Nanobody design against the Barwin domain of pro-hevein

The target was the Barwin domain of pro-hevein from Hevea brasiliensis.

Target sequence: GSASNVLATYHLYNSQDHGWDLNAASAYCSTWDANKPYSWRSKYGWTAFCGPVGAHGQSSCGKCLSVTNTGTGAKTTVRIVDQCSNGGLDLDVNVFRQLDTDGKGYERGHITVNYQFVDCGD

Starting nanobody, numbered sequentially along the chain: ELQLVESGGGLVQAGGSLTVSCAASGRTSSIYRMGWSRQAPGKERELVAVIFRDGDTWYADTVKGRFTISRDNAKNTLYLQMNSLKPEDTAMYYCAAALDPYGRFDYWGQGTQVTVSG

This is the structural model for those sequences.
């Protein structure tokens, strides 16, 4: 599944700085994924998911999205670890800044993205 | 600490207009962004409008062109002007606030009911 023109905000998971610990982040998916190996938890940057295409809740936990910032063209893969209420994505701040290559989204607090569910390769 | 209280909900005829308000109190100087969500019976909560610190706005496609979010910083009050109302706009409308530039609406009001008949 895929969606276009989706709102993305950012959240201070700071996952690398906190050892990729889903419980410490109080992430929704931690109930099922907190004990996954470090290599799984740290493979991709994190996002919360509440977008218009794809199941909300547990069934999307651990799935991966290819995310493109429509304003800059920057692209990355993220793992769903949490739920949100913005109607789109709530990206770890480091992922958000990676996509926000012109810096304007960070200052405004949001960007517009397209996303596509993709195989995580694990 | 931060408290949000919605008001202005009620019964309105299809095609009509209604403004709902949200009074913020407490740590209001810390508010970074505010928004409105709604929840109809049997449905998930849907974010309908957001206003960011710089005044930029975002609207869900289901309300774009009909709803206008605004705020009065001197009164710490958020507004949602709803025009051309439809029965499918019937929902409990919740005010929400984030106290930092990051991610989440962490503070929510109790909601005000909007019912659109006809």
């Amino acid at each position: 599944g895929s969606a276009s023109n989706v709102l993305a905000t950012y959240h201070l998971y700071n996952s690398q700085d906190h050892g990729w610990d889903l419980n410490a982040a109080s992430a929704y998916c931690s109930t099922w994924d907190a004990n996954k190996p470090y290599s799984w938890r740290s493979k991709y940057g994190w996002t919360a998911f509440c977008g218009p295409v794809g199941a909300h809740g547990q069934s999307s936990c651990g799935k991966c999205l290819s995310v493109t910032n429509t304003g800059t063209g920057a692209k990355t893969t993220v793992r769903i670890v949490d739920q949100c209420s913005n109607g789109g994505l709530d990206l770890d701040v480091n992922v958000f800044r990676q996509l926000d290559t012109d810096g304007k989204g960070y200052e405004r607090g949001h960007i517009t993205v397209n996303y596509q569910f993709v195989d995580c390769g694990d | 600490e931060l408290q949000l209280v919605e008001s202005g909900g009620g019964l309105v005829q299809a095609g009509g207009s209604l403004t709902v308000s949200c009074a913020a109190s407490g740590r209001t100087s810390s508010i970074y962004r505010m928004g409105w969500s709604r929840q109809a019976p049997g449905k998930e909560r849907e974010l309908v409008a957001v206003i960011f610190r710089d005044g930029d706005t975002w609207y869900a496609d289901t309300v774009k062109g009909r709803f206008t979010i605004s705020r009065d910083n001197a009164k710490n009050t958020l507004y949602l002007q709803m025009n051309s109302l439809k029965p499918e706009d019937t929902a409990m409308y919740y005010c929400a606030a984030a106290l930092d530039p990051y991610g989440r609406f962490d503070y929510w009001g109790q909601g005000t009911q909007v019912t659109v008949s006809g």

All structures and binding effects described here were predicted by computation, and none was measured.

1. The first variant carried P101Y in the binder's CDR3, exchanging a rigid proline for a large aromatic residue. The starting design, which served as the baseline, had no reliable placement on the target, so P101 had no known partners. The variant was predicted to bind just as poorly. Its placement was also uncertain, and the swap was dropped.

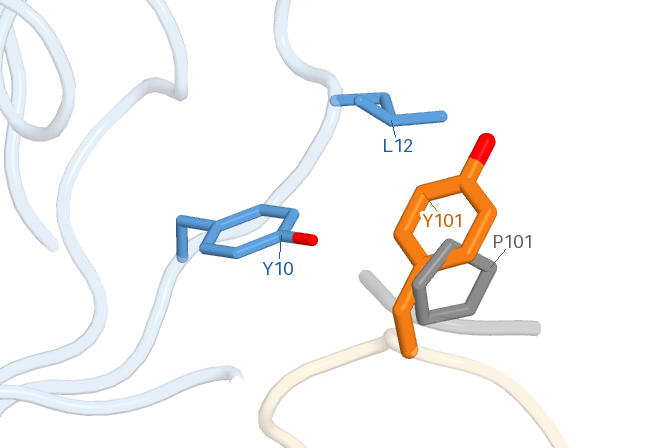
P101Y with target Y10 and L12, showing the old side chain in gray, the new one in orange and target residues in blue. Only one of the repeated predictions is pictured each time, with dashes for its possible hydrogen bonds; a bond that most other predictions lack is treated as absent in the text.

2. W58A in CDR2 was combined with L99R, P101I and G103R in CDR3, again with no trustworthy contacts for the old residues. Predicted affinity stayed equally low. Removing an indole and adding positive charge produced no defined interface, and the baseline stood.

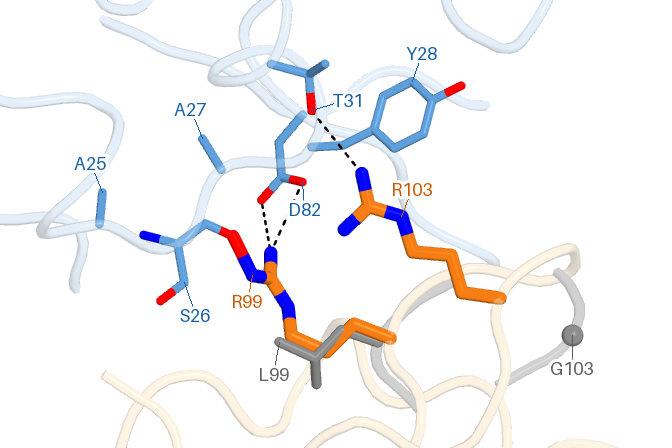
G103R and L99R with target A25, S26, A27, Y28, T31 and D82, the old binder overlaid on the new pose.

3. W58I put a branched aliphatic side chain in place of the CDR2 tryptophan, whose partners were still unknown. This variant was predicted to bind no better than the start. It too lacked a credible binding mode and was set aside.

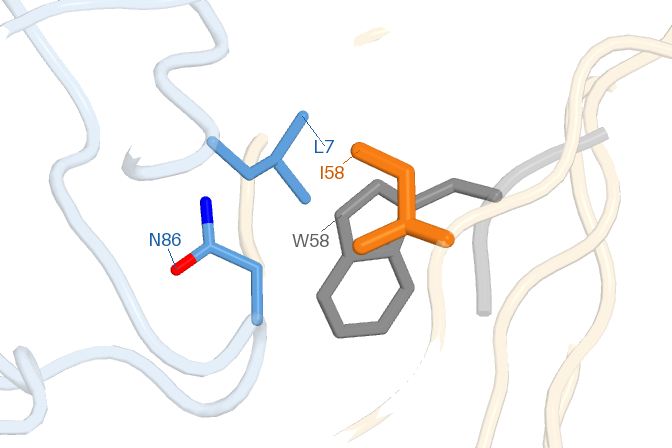
W58I with target L7 and N86.

4. G103A added a methyl group to a CDR3 glycine with no assignable contacts. Predicted affinity increased greatly, and the variant became the baseline. The nanobody now took a defined position, with CDR2 against target N5, L7, R108 and H110, and CDR3 against the target's Y10 to Y13 stretch, S85, N86 and the acidic pair D82 and D90. A103 itself made no lasting contact. Because alanine allows fewer backbone conformations than glycine, it may have held the loop in a shape that presented its neighbors to the target.

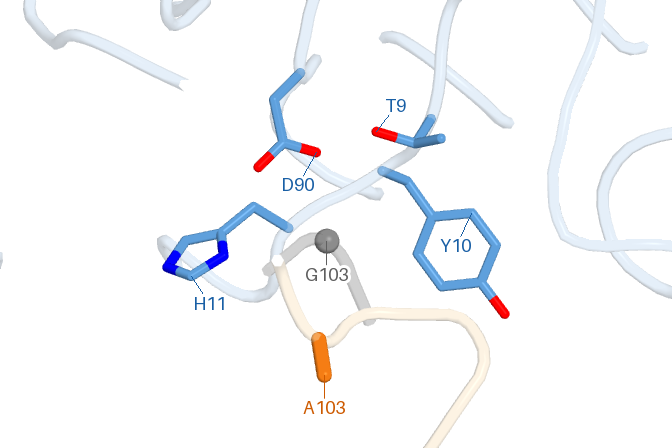
G103A with target T9, Y10, H11 and D90.

5. D106K reversed the charge of a CDR3 residue that had no persistent target partner. The variant was predicted to bind more weakly and was not kept. K106 found no steady partner either. Binder R104 gained contact with target C84, but binder Y32 lost its hydrogen bond to the target E107 backbone, and framework residues E44 and L47 left target H56 and G87, respectively. The effect was presumably indirect, perhaps through loop shape.

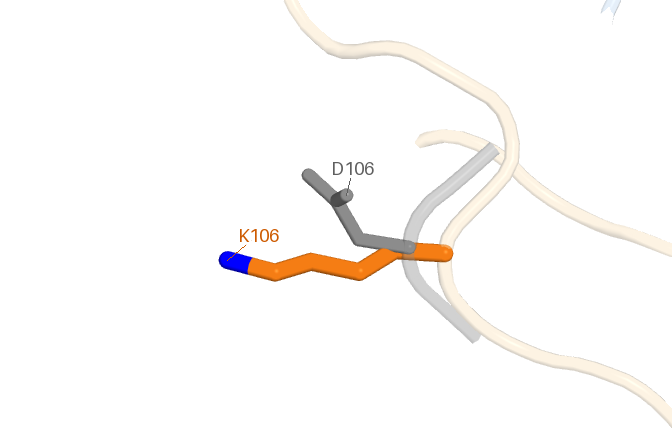
D106K, with no target residue near enough to be drawn.

6. F105L replaced a CDR3 phenylalanine that lay against target S85 and N86 and hydrogen-bonded to S85 through its backbone. Predicted affinity decreased, so F105 stayed. The variant could no longer be placed reliably. Leucine offers the same backbone groups, which suggested that the ring mattered, either for covering the target surface or for supporting CDR3.

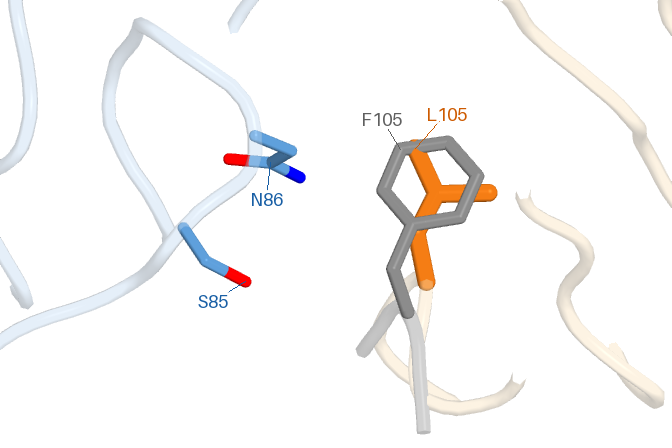
F105L with target S85 and N86.

7. F52H, W58V, Y59L and P101W were made together. In CDR2, F52 had rested on target L7 and H110, W58 had touched L7 and hydrogen-bonded to the target N5 backbone, and the Y59 backbone had bonded to N5. Binder P101 had only grazed target Y10 and G109. The variant was predicted to bind far worse and was discarded. No dependable binding mode remained. Poorer coverage of L7 or extra bulk in CDR3 could have been responsible, but no single swap could be blamed.

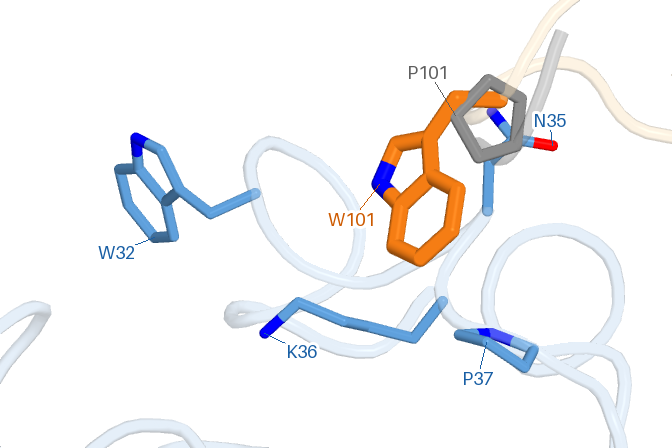
P101W with target W32, N35, K36 and P37, the old binder overlaid on the new pose.

8. The next variant combined R33I, F52Y, Y102V and F105T. In CDR1, R33 had lightly brushed target T9 and G109. Binder F52 had contacted target L7 and H110, Y102 had covered target Y10 and L12, and F105 had engaged target S85 and N86. Predicted affinity decreased sharply, leaving the baseline in place. The interface became undefined, and with all three CDRs altered, the cause could not be isolated.

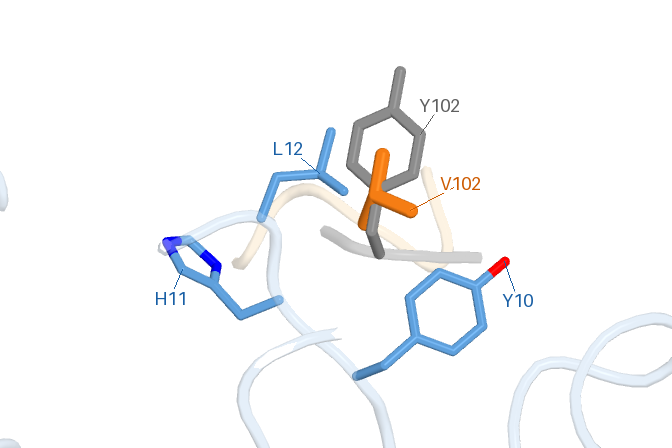
Y102V with target Y10, H11 and L12.

9. Y32Q in CDR1 accompanied D56Y, W58N and Y59S in CDR2. Y32 had hydrogen-bonded to the backbone of target E107 and R108 and leaned on R108, while D56 had formed a salt bridge with R108 and touched target H110. W58 and Y59 had bonded to target N5, with W58 also on L7. Predicted affinity was about unchanged, and the baseline was retained. Q32 and S59 had no stable contacts, but Y56 and N58 both met target L7, and Y56 kept H110. Binder D54 gained a hydrogen bond to H110, and F52 reached target T9. The new contacts may have offset the lost polar ones.

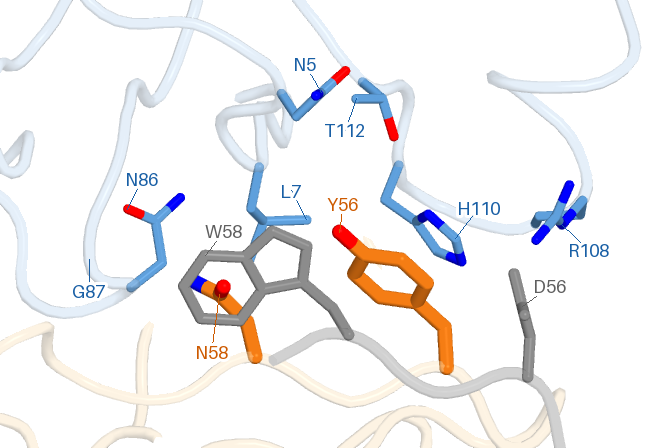
D56Y and W58N with target N5, L7, N86, G87, R108, H110 and T112.

10. R33H alone changed the CDR1 arginine that skimmed target T9 and G109. The variant was predicted to bind much more weakly and was rejected. It had no reliable placement, a loss that such marginal contacts did not explain. The arginine may have helped organize the binder's own loops.

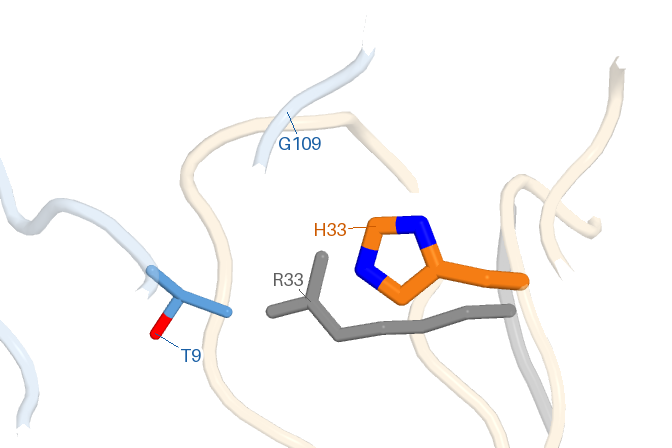
R33H with target T9 and G109.

11. W58A was combined with D100E, Y102D and D106A in CDR3. W58 had engaged target N5 and L7, and Y102 target Y10 and L12, whereas neither aspartate had a consistent partner. A large decrease in predicted affinity followed, and none of the swaps was kept. No clear interface survived. Stripping aromatic rings from separate patches was one possible cause, and disturbing CDR3 through its aspartates was another.

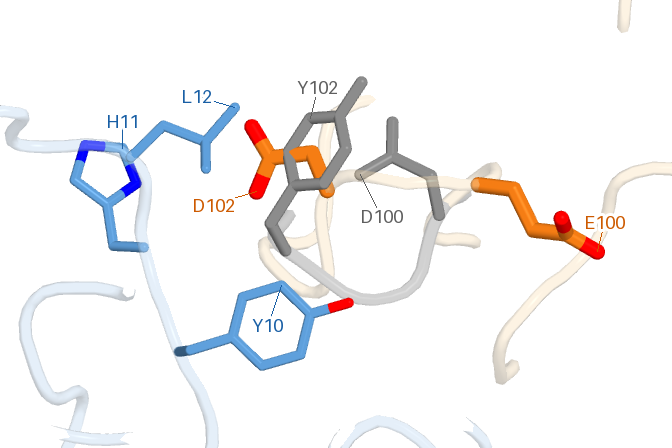
Y102D and D100E with target Y10, H11 and L12.

12. Y102D was then made alone, replacing the ring that lay on target Y10 and L12. This variant was predicted to bind about as well as the baseline, which stayed. D102 still touched both residues. Binder R104 gained a hydrogen bond to target H11, and framework L47 and W108 reached target L7 and S85, while W58 lost its bond to the target N5 backbone. The ring appeared dispensable in this setting, so Y102D alone did not account for variant 11.

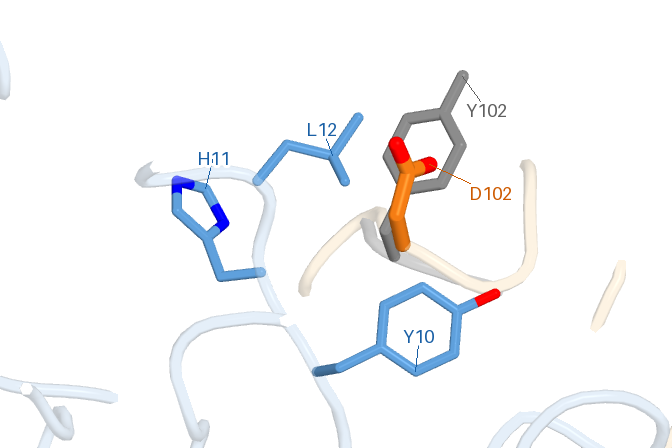
Y102D with target Y10, H11 and L12.

13. R33L put a hydrophobic side chain where arginine had made glancing contact with target T9 and G109. Predicted affinity decreased, and R33 was retained. L33 had no steady partner, and the surrounding contacts rearranged. Binder Y32 traded its backbone partner, target E107, for G109, W58 lost its bond to target N5, and Y102 left target Y10. Together with R33H, this suggested a supporting role that depended on arginine's length or charge.

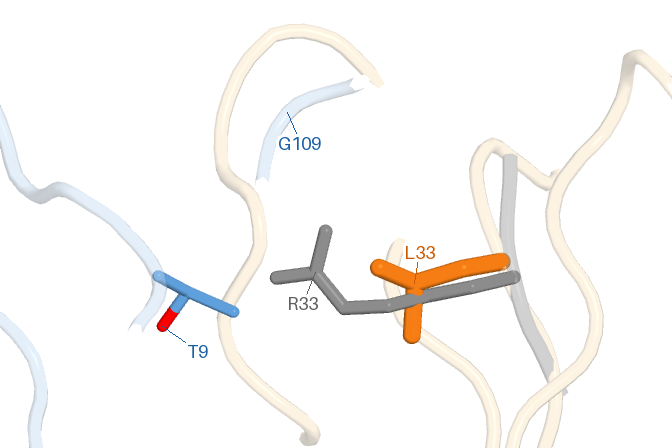
R33L with target T9 and G109.

14. W58Y substituted a smaller aromatic residue for the tryptophan that touched target L7 and bonded to the N5 backbone. Predicted affinity held roughly level, and the swap was not adopted. Y58 lay against target V6 and L7 and hydrogen-bonded to the L7 backbone. Binder Y59 and D61 lost their bonds to target N5, while Y32 and R104 gained bonds to target G109 and H11. As in variant 9, the bonds to N5 seemed replaceable.

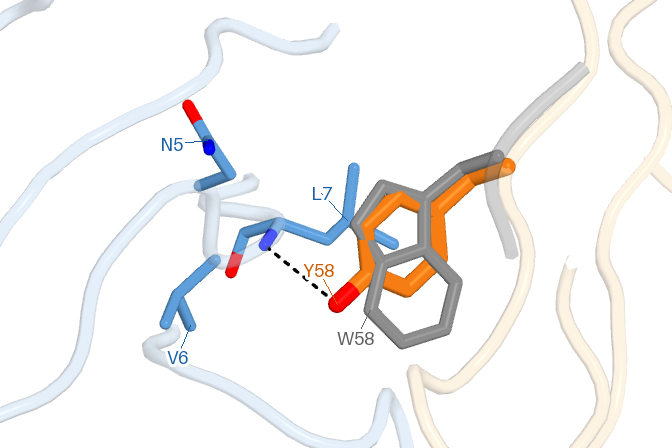
W58Y with target N5, V6 and L7.

15. D56W replaced the CDR2 aspartate that paired with target R108 and touched H110. The variant was predicted to bind far worse, so D56 remained. Its position on the target became uncertain. Loss of the salt bridge was probably not the whole reason, since tyrosine had been tolerated here alongside other swaps in variant 9. The larger indole may have been hard to accommodate, especially with binder W58 still nearby.

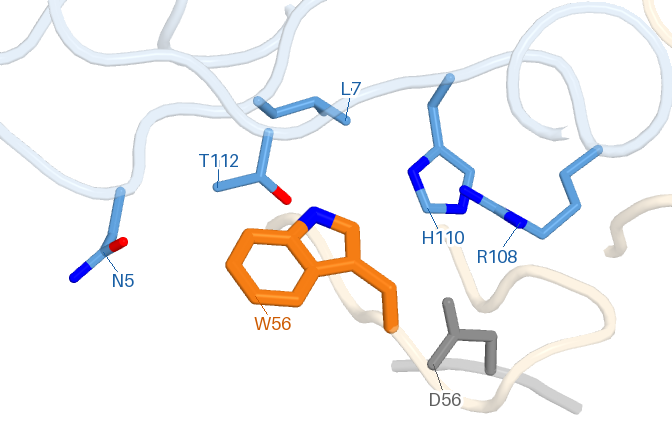
D56W with target N5, L7, R108, H110 and T112.

16. R104M removed the charge from a well-connected CDR3 residue. R104 had formed salt bridges with target D82 and D90, hydrogen-bonded to Y13 and the Q83 backbone, and rested against H11 and D90. The variant was predicted to bind more tightly and became the baseline, now carrying G103A and R104M. M104 settled on a different patch, target L7, T9 and N86. Binder V50 also reached L7, while R33 and W58 gained hydrogen bonds to the target G109 backbone and N5, respectively. Flexible, nonpolar methionine plausibly suited the surface around L7 and avoided the cost of partly burying a charge.

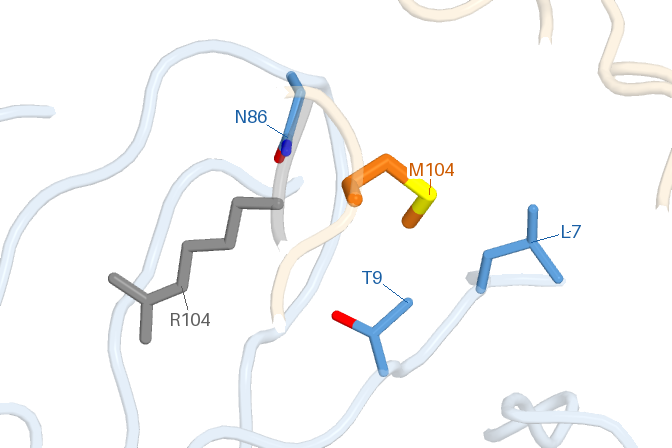
R104M with target L7, T9 and N86, the old binder overlaid on the new pose.

17. Y102D was made on this new baseline, where the tyrosine still covered target Y10 and L12. Predicted affinity probably decreased, and Y102 was kept. D102 touched only Y10, and binder Y32 lost its bond to the target R108 backbone. The ring may have mattered more once R104 no longer anchored the loop, although the outcome was uncertain.

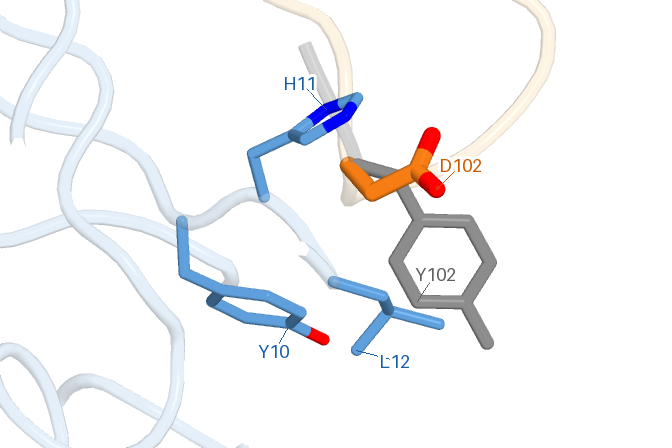
Y102D with target Y10, H11 and L12.

18. Y32F, V50I and W58F were combined with the reversion M104R. Y32 had bonded to the target R108 backbone, V50 had touched target L7, W58 had engaged target N5 and L7, and M104 had lain on target L7, T9 and N86. Predicted affinity increased, making this the baseline. The nanobody shifted, with F32 against target R108 and G109, I50 against N86 and F58 against L7. R104 again paired with target D82 and D90 and hydrogen-bonded to H11 and Y13. Binder D56 gained a bond to target H110, while the bonds to target N5 and from binder R33 to G109 disappeared. The nonpolar swaps may have allowed good packing and the arginine's polar network to coexist, but their separate shares were unknown.

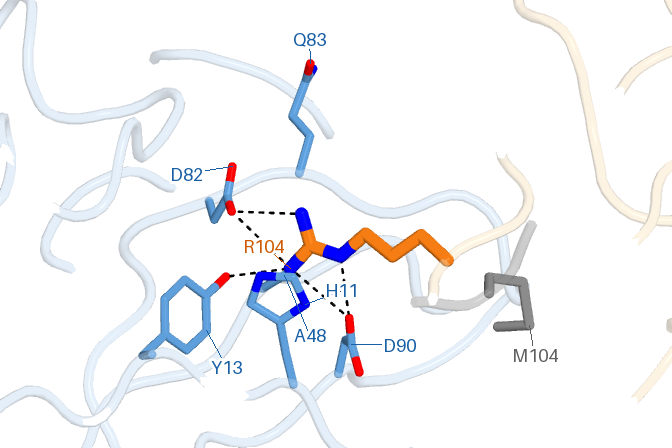
M104R with target H11, Y13, A48, D82, Q83 and D90, the old binder overlaid on the new pose.

19. F58W restored tryptophan where phenylalanine sat on target L7. The variant was predicted to bind much more weakly and was dropped. W58 touched both L7 and N86, and new contacts appeared elsewhere, but binder F32 left target R108 and framework E44 lost its hold on target H56. Tryptophan had been acceptable in earlier baselines, so its bulk probably conflicted with this particular arrangement, perhaps because binder I50 already lay against N86.

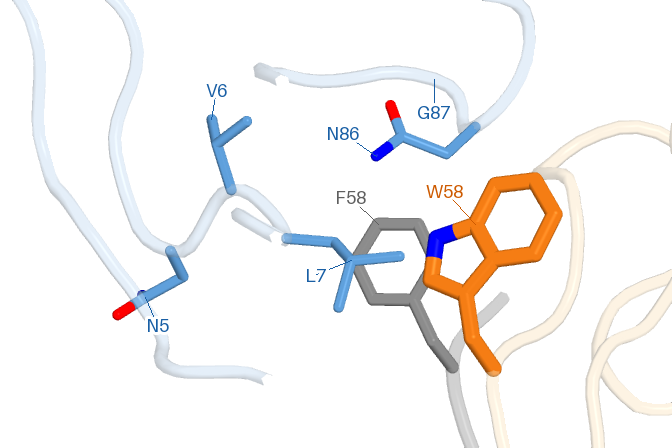
F58W with target N5, V6, L7, N86 and G87.

The best design overall was variant 18, which differed from the start by Y32F, V50I, W58F and G103A. It was predicted to bind far better than the start, through a confidently modelled interface.

Final sequence: ELQLVESGGGLVQAGGSLTVSCAASGRTSSIFRMGWSRQAPGKERELVAIIFRDGDTFYADTVKGRFTISRDNAKNTLYLQMNSLKPEDTAMYYCAAALDPYARFDYWGQGTQVTVSG

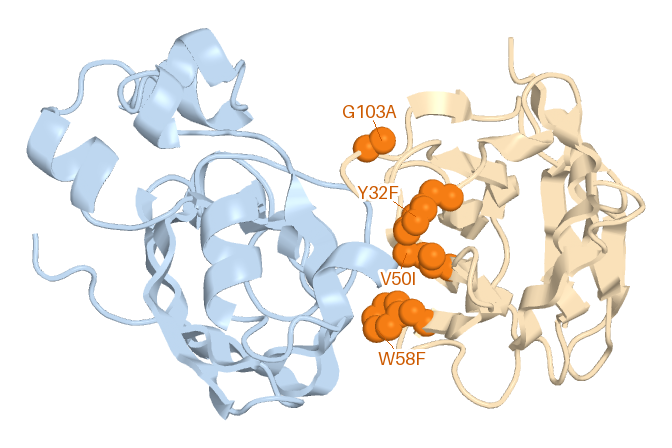
The whole final complex, with the target in pale blue, the binder in pale orange and side chains that differ from the start as orange spheres.

The predictions favored a CDR3 with alanine at 103, apparently for loop shape, and with P101 on target Y10 and Y102 on Y10 and L12. At 104, the best design used arginine to reach target D82, D90, H11 and Y13, although methionine on the L7 patch had been preferred before positions 32, 50 and 58 changed. In CDR2, the predictions favored phenylalanines at 52 and 58 around target L7, an aliphatic I50 against N86, and a small polar D56 at H110. An aromatic residue at 32 covered target R108 and G109, while framework E44 met target H56 and L47 met N86 and G87.

The swaps to avoid, on these predictions, were tryptophan at 56, tryptophan at 58 in the final setting, histidine or leucine at 33, leucine at 105, lysine at 106, and probably aspartate at 102 when paired with M104. Positions 33, 103 and 106 changed predicted affinity despite little or no target contact, so they warranted as much care as the residues in the interface itself.